Designing a nanobody against elongation factor 1-beta

A glutamate sits among the leucines and asparagines on one face of a beta sheet, setting a negative charge beside some distinctly oily neighbours. The sheet belongs to our target, elongation factor 1-beta from a Thermoproteota archaeon, and the binder is a nanobody.

The target sequence is: MGSVLMEIRVLLEVETDHEKVLESIRDSLSVSNAELLDFNKVPIAFGIEALNLLIRAPEEEEITTKVLDGIKNVEGVSSVEIGRTSRM

The starting nanobody is: QVQLVETGGGLVQPGGSLRLSCAASGFTVSSYATGWARQVPGKGLEWVSYILTSGDTIYQDSVKGRFTISRDNAKSTVYLQMNSLKPEDTAVYYCATSLLWGEDDPGGSSWGQGTQVTVSS

Modelled complex:
């Protein structure tokens, strides 16, 4: 019914193929009926990159936890940080 | 150095229109989701609209049909055309980019000064 917009930053392990990580993230999001709307890659330090994600998810109890946990389990992800979450 | 400069705010009567501009420098504006958030008096920050790297646009439900976001890549500028303005649209409007998400709160070093929009009789 309603949706939320989630802004998430994902730090990648060194020498990680971000395209493979994105595919795994999309798979994880589909389990929660969420959608990756947009992304960009940002360099953080020598050899360390982040992915900034814009995600649409259903407005459901614990949806933020489910999305974050799914992404944290993706191979190549070292940490996950949530920014803003807003009703769409 | 990354900068976002907001202009175009002002005082307007209900039903009026304003066009906000976000001049961007230090990055390629089309490579990041860029758009607008607003700080409503007595409430927190809420997103308003984004134009995505694909060129697709998204809007918060309360502004759909009234606000239109656009991007001029040659001028490195994102615009928010605000029509049919209501008192609840009163806020400080900040330009936002996915490049700078999560750095700090509005008023911090990763945000511009914003532009005040006041809708009042």

All structures and binding outcomes here come from computer prediction, and none has been measured in the lab. Each trial mutates the best design so far, called the reference. Residues are numbered sequentially along each chain, with no antibody numbering scheme, which makes that glutamate target Glu7.

What does p.Tyr32Val do in CDR1, the nanobody's first binding loop? Predicted binding stays about the same, so the starting design remains the reference. Tyrosine and valine both rest against target Asn40, which suggests that this contact does not need an aromatic ring.

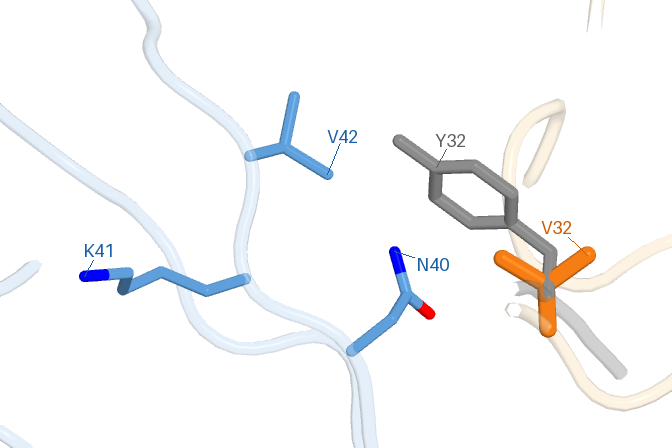
The p.Tyr32Val site, with the old side chain in gray, the new one in orange, and target Asn40, Lys41 and Val42 in blue. These views use one predicted model apiece and draw its polar contacts as dashes; the description keeps to bonds found in a majority of the models.

How does p.Leu52Phe fare in CDR2? The variant is predicted to bind much more weakly and is dropped. Leucine lies against target Leu37 and Asp38, whereas the phenylalanine version cannot be placed reliably on the target. The ring may be too bulky for that space.

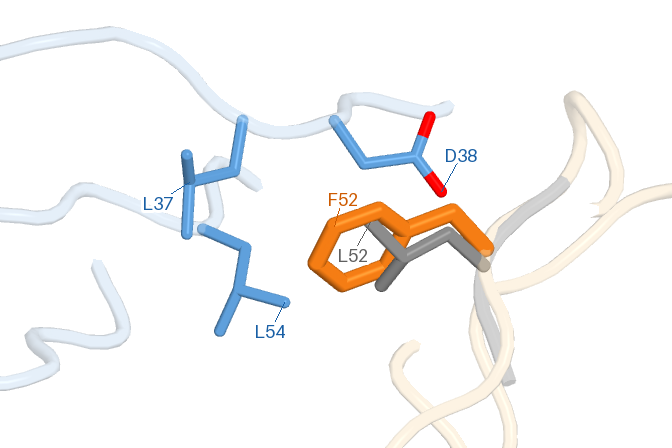
The p.Leu52Phe site with target Leu37, Asp38 and Leu54.

What happens when p.Tyr32Asn in CDR1 is paired with p.Tyr50Leu in CDR2? This design is predicted to bind much more tightly and becomes the reference. Asn32 only grazes target Asn40, where tyrosine had packed. Leu50 gives up its predecessor's packing on target Leu5 and hydrogen bond to Glu7, and just brushes Leu5 and Leu54.

The gains appear elsewhere: the binder's framework Trp47 forms a hydrogen bond with target Arg87, backbone to backbone, and binder Ile58 settles against target Met88. Smaller side chains may let the nanobody seat better, though this trial cannot divide the credit between the mutations.

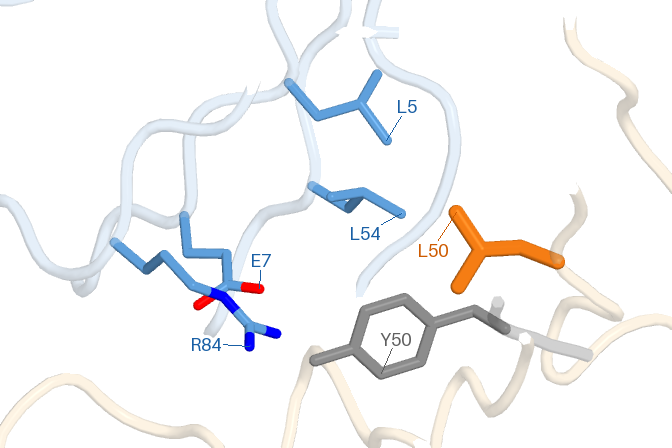
The p.Tyr50Leu site with target Leu5, Glu7, Leu54 and Arg84.

What about p.Trp101Ser in CDR3? Predicted binding is far weaker, and tryptophan stays. In the reference, its broad ring system covers target Ile8, Arg9, Asn52, Glu81 and Gly83. With serine, no dependable binding arrangement emerges, probably because so small a residue cannot span those strands.

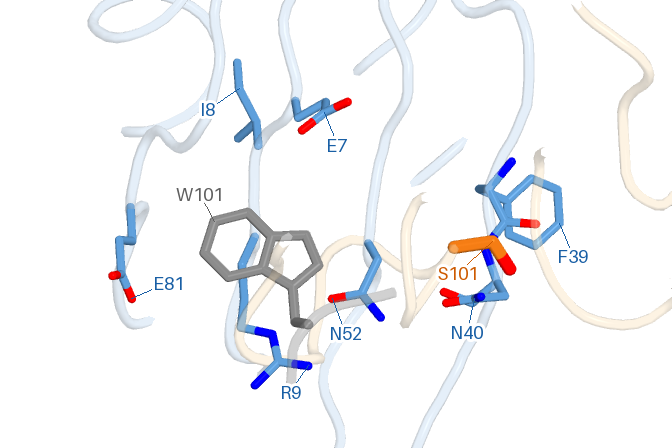
The p.Trp101Ser variant laid onto the earlier design's pose, with target residues including Ile8, Arg9, Asn52 and Glu81.

How does CDR3 respond to p.Gly107Met? Modelled binding is essentially unchanged, and so the reference holds. Glycine only skims target Glu7, Gly83 and Arg84, and methionine finds no lasting contact, so little seems to be lost or gained.

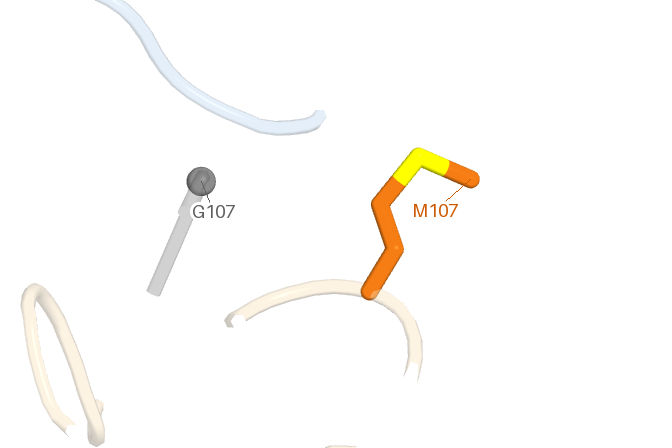
The p.Gly107Met site, with the old binder laid onto the new pose and no target residue close enough to draw.

What comes of p.Thr97Ser, near the start of CDR3? The nanobody is predicted to bind more tightly, and Ser97 joins the reference. The mutation removes a methyl group, and a backbone hydrogen bond to target Arg84 fades to a light touch. These contacts do not explain the improvement.

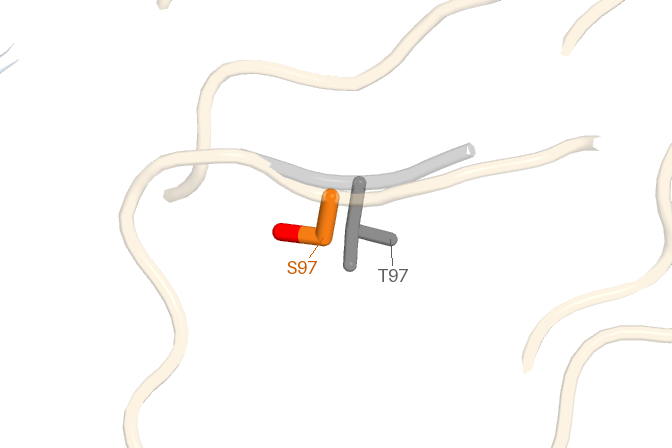
The p.Thr97Ser site, with no target residue close enough to draw.

What if p.Ser31Tyr, p.Ile58Pro and p.Ser98Asn alter all three loops at once? The result is predicted to bind much more weakly, and none is kept. In the reference, the backbone of Ser31 hydrogen-bonds to target Asn40, and Ile58 lies against target Leu37 and Met88. Binder Ser98 hydrogen-bonds to target Glu7 and packs against it and Leu54. The variant has no trustworthy pose to compare. Proline could distort the CDR2 backbone, but any of the mutations might be responsible.

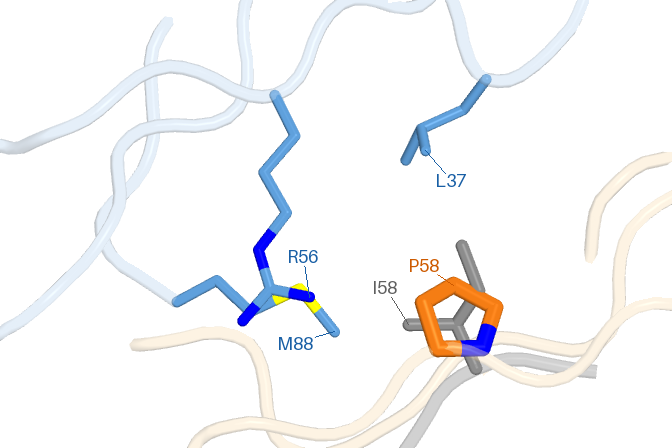
The p.Ile58Pro site with target Leu37, Arg56 and Met88.

How do p.Asp56Asn in CDR2 and p.Ser98Thr in CDR3 fare together? They leave predicted binding about level, and neither is carried forward. Position 56 has no stable target contact either way. Thr98 still leans on target Glu7 but lacks serine's hydrogen bond to it and contact with Leu54. The backbones of binder Gly44 and Ser109 gain hydrogen bonds to target Arg87 and Glu7, respectively, while binder Trp47 loses its packing on target Arg84. The changes may cancel out.

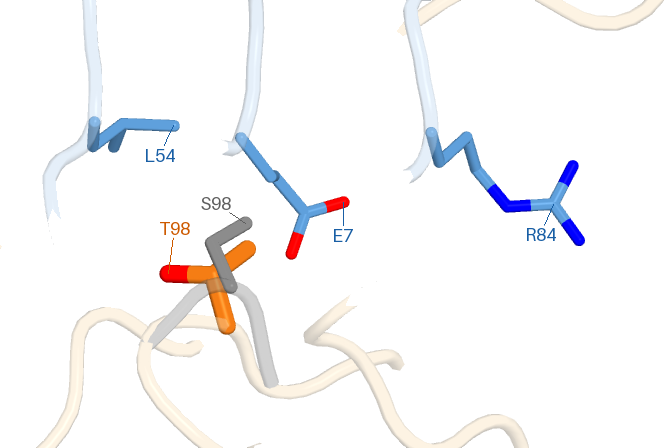
The p.Ser98Thr site with target Glu7, Leu54 and Arg84.

What follows from p.Ser31His in CDR1 with p.Ala96Gln in CDR3? The pair is predicted to bind far more weakly and is discarded. His31 loses the backbone hydrogen bond to target Asn40. Gln96, like alanine, barely reaches target Arg84, and it also brushes Glu7. Binder Ser109 loses hydrogen bonds to target Glu7 and Arg84, and binder Trp47 comes off that arginine, suggesting a disturbance well beyond the mutated sites.

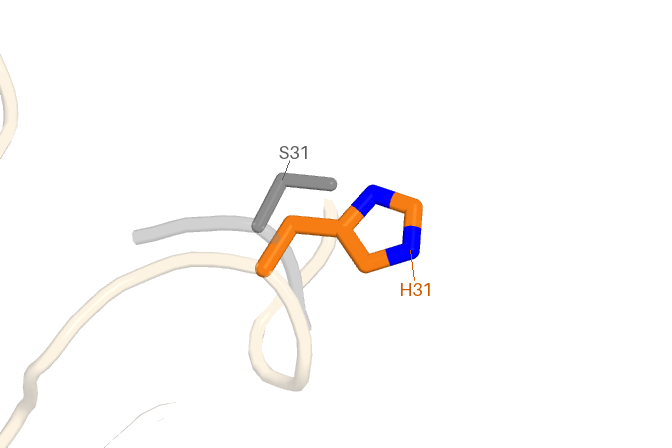
The p.Ser31His site, with no target residue near enough to show.

And p.Ser31Val by itself? It is predicted to bind more weakly, so serine stays. Valine preserves the backbone hydrogen bond to target Asn40, yet the same contacts of binder Trp47 and Ser109 disappear. Position 31 may influence how the whole nanobody sits, although its own contact does not show how.

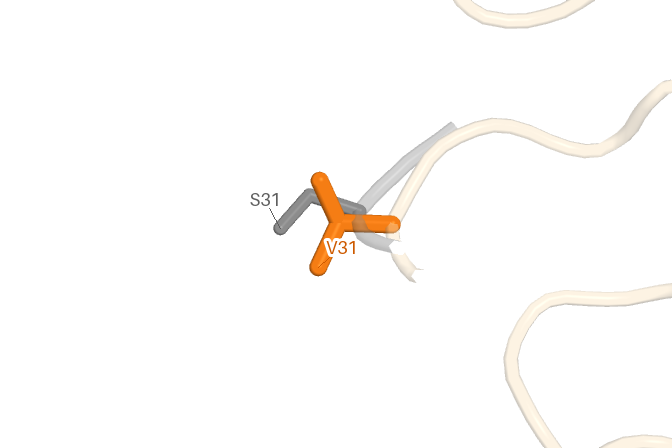
The p.Ser31Val site, with no target residue in drawing range.

What does p.Asn32Phe do next door? Binding is predicted to be much weaker, and the reference stands. Asn32 hydrogen-bonds to target Asn40 in the current reference, which a phenylalanine side chain cannot do. That loss may matter, but the variant's placement is too uncertain to tell.

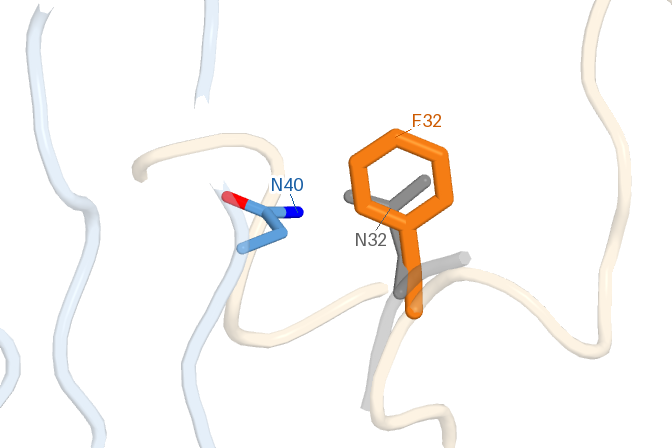
The p.Asn32Phe site with target Asn40.

What about p.Ser31Asp, p.Asn32Phe and p.Ser98Thr in combination? This design is predicted to bind more tightly and becomes the reference. Asp31 gives up the backbone hydrogen bond to target Asn40, and Phe32 trades asparagine's hydrogen bond for a glancing contact. Thr98 keeps the packing on target Glu7 and Leu54 without serine's hydrogen bond. Binder Leu99 gains a backbone hydrogen bond to target Glu7 but stops packing on Asn40, and binder Trp47 leaves target Arg84.

Phe32 alone does badly and Thr98 belongs to an earlier neutral pair, so these mutations appear to depend on their company. Asp31 is never tried alone and cannot be given the credit.

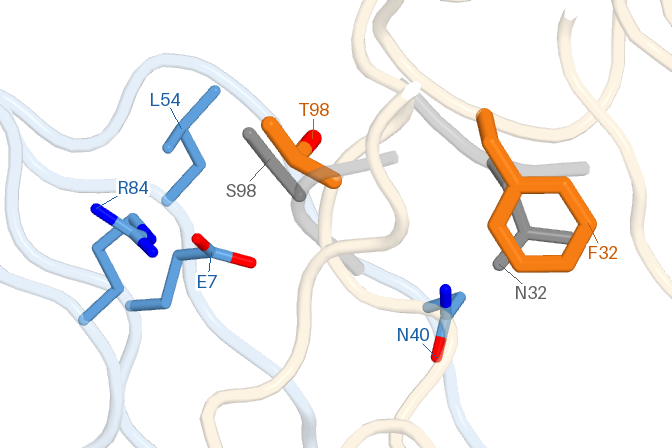
The p.Ser98Thr and p.Asn32Phe sites with target Glu7, Asn40, Leu54 and Arg84.

How does CDR2 take p.Leu52Ile? The variant is predicted to bind more weakly, and leucine is retained. Isoleucine holds on to target Asp38 but loses Leu37. It is the same size as leucine and branches closer to the backbone, so shape seems to matter here, as the phenylalanine result also suggests.

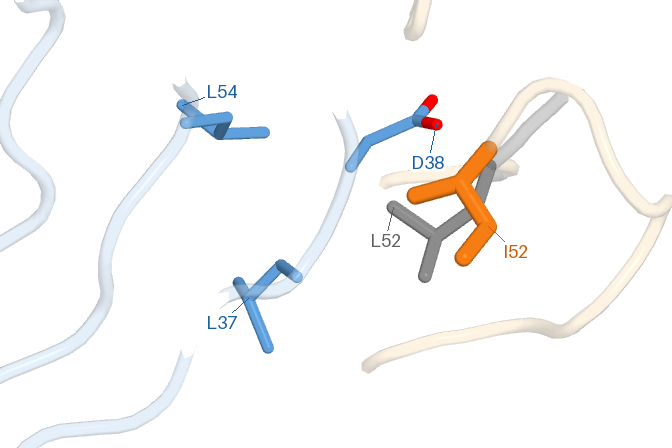
The p.Leu52Ile site with target Leu37, Asp38 and Leu54.

What happens when p.Leu50Tyr restores the original CDR2 residue? Predicted binding weakens sharply, so Leu50 stays. Leucine only skims target Leu5 and Met88, while tyrosine presses on Leu5 and Leu54. Binder Phe32 and Thr98 also gain contacts with target Asn40, as does binder Ser97 with target Arg84.

However, binder Ile58 leaves target Leu37, and target Glu7 loses both the packing of Thr98 and the backbone hydrogen bond from Leu99. The larger ring plausibly makes its own contacts at the expense of a better overall fit. This trial isolates the value of Leu50, at least in this background.

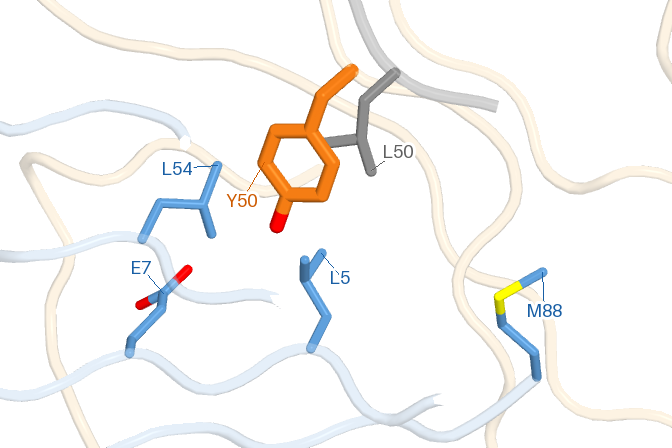
The p.Leu50Tyr site with target Leu5, Glu7, Leu54 and Met88.

What is the effect of p.Trp101Ile in CDR3? The design is predicted to bind far more weakly and is set aside. Tryptophan reaches target Glu7, Ile8, Arg9, Asn52, Glu81 and Gly83, while isoleucine manages only Arg9 and Asn52. Hydrogen bonds from binder Gly107 to target Arg84 and from binder Ser109 to target Glu7 also vanish. Taken with the serine result, this suggests the patch needs a wide, flat side chain, and that being hydrophobic is not enough.

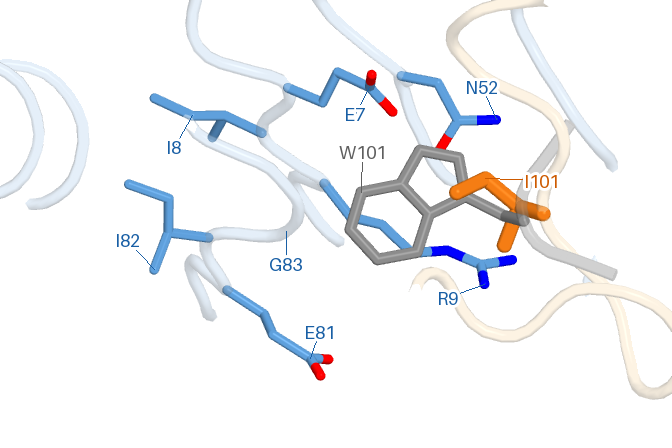
The p.Trp101Ile site with target residues including Glu7, Arg9, Asn52 and Glu81.

Where does p.Gly107Thr, further along CDR3, lead? It is predicted to bind more weakly, and glycine remains. In this reference, Gly107 and target Arg84 share a hydrogen bond between their backbones, but threonine hardly meets that residue. Binder Leu99 also loses its backbone bond to target Asn40. Glycine's flexibility may allow the close approach, a bond that is absent from the earlier reference where methionine makes no difference.

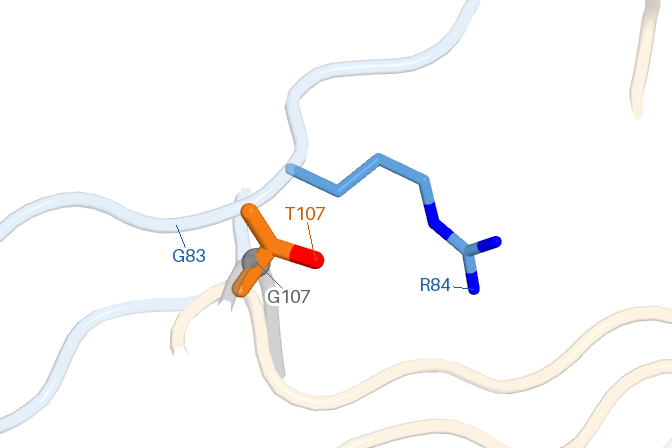
The p.Gly107Thr site with target Gly83 and Arg84.

What do p.Leu52Ile and p.Tyr59Glu in CDR2 do alongside p.Gly108Arg in CDR3? Modelled binding is much weaker, and the reference is unchanged. Ile52 again loses target Leu37, position 59 stays at the fringe of target Met88, and Arg108 loses glycine's faint contact with target Glu7. Binder Ser97 gains a backbone hydrogen bond to target Arg84, but binder Leu99, Gly107 and Ser109 lose bonds to target Asn40, Arg84 and Glu7, respectively. Ile52 alone costs less, so one or both of its companions probably add to the damage.

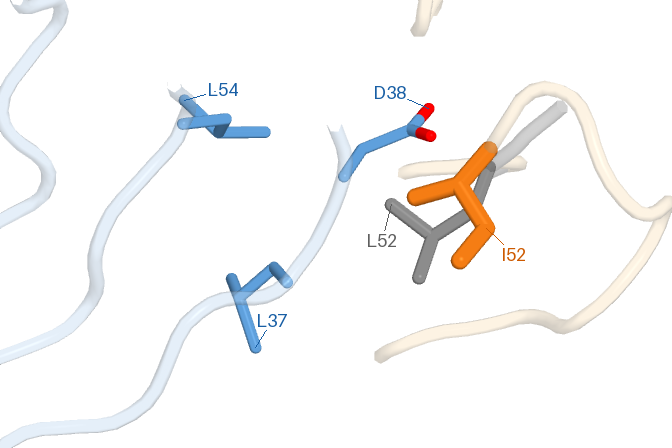
The p.Leu52Ile site beside target Leu37, Asp38 and Leu54.

How does p.Leu99Phe play out in CDR3? The variant is predicted to bind much more weakly and is not kept. Leucine nestles among target Glu7, Phe39, Asn52, Leu53 and Leu54, with backbone hydrogen bonds to Glu7 and Asn40. Phenylalanine loses Phe39 and the Asn40 bond. Binder Asp31 and Ser97 gain backbone bonds, but Trp101 comes off target Asn52, and binder Gly107 and Ser109 lose bonds to target Arg84 and Glu7. The ring likely nudges the loop out of place.

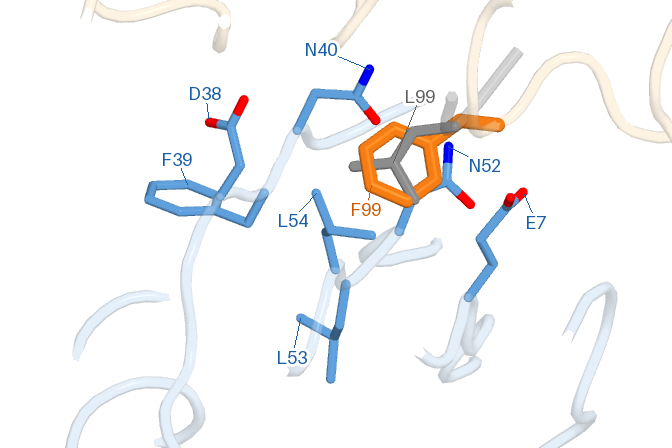
The p.Leu99Phe site with target residues including Glu7, Phe39, Asn40, Asn52 and Leu54.

The best design overall carries p.Ser31Asp, p.Tyr32Phe, p.Tyr50Leu, p.Thr97Ser and p.Ser98Thr, and it is predicted to bind much more tightly than the starting nanobody.

Its sequence is: QVQLVETGGGLVQPGGSLRLSCAASGFTVSDFATGWARQVPGKGLEWVSLILTSGDTIYQDSVKGRFTISRDNAKSTVYLQMNSLKPEDTAVYYCASTLLWGEDDPGGSSWGQGTQVTVSS

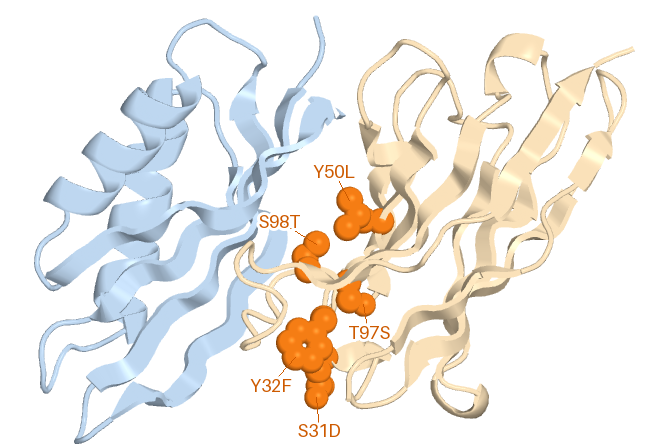
The whole final complex, with the target in pale blue, the binder in pale orange and the side chains that differ from the start as orange spheres.

Against this target, the predictions favor a CDR3 with a broad tryptophan at 101 lying across the strands and a leucine at 99 beside target Phe39 and Leu54. Small residues complete the loop's fit: Thr98 rests on target Glu7 and Leu54, Gly107 pairs with the backbone of target Arg84, and Ser109 hydrogen-bonds to target Glu7 and Arg84. In CDR2, they favor leucine at 52 against target Leu37 and Asp38, with polar Thr53 bonding to that aspartate. Hydrophobic binder Ile58 and framework Trp47 cover the area around target Met88, and framework Trp111 lies on target Arg84.

The predictions argue against shrinking binder position 101, placing aromatic rings at 50, 52 or 99, or branching close to the backbone at 52 or 107. Positions 31, 32 and 98 are best judged together. At 50 and 97, the smaller leucine and serine are favored even though they touch the target less, so a side chain is best judged by how the whole interface fits around it.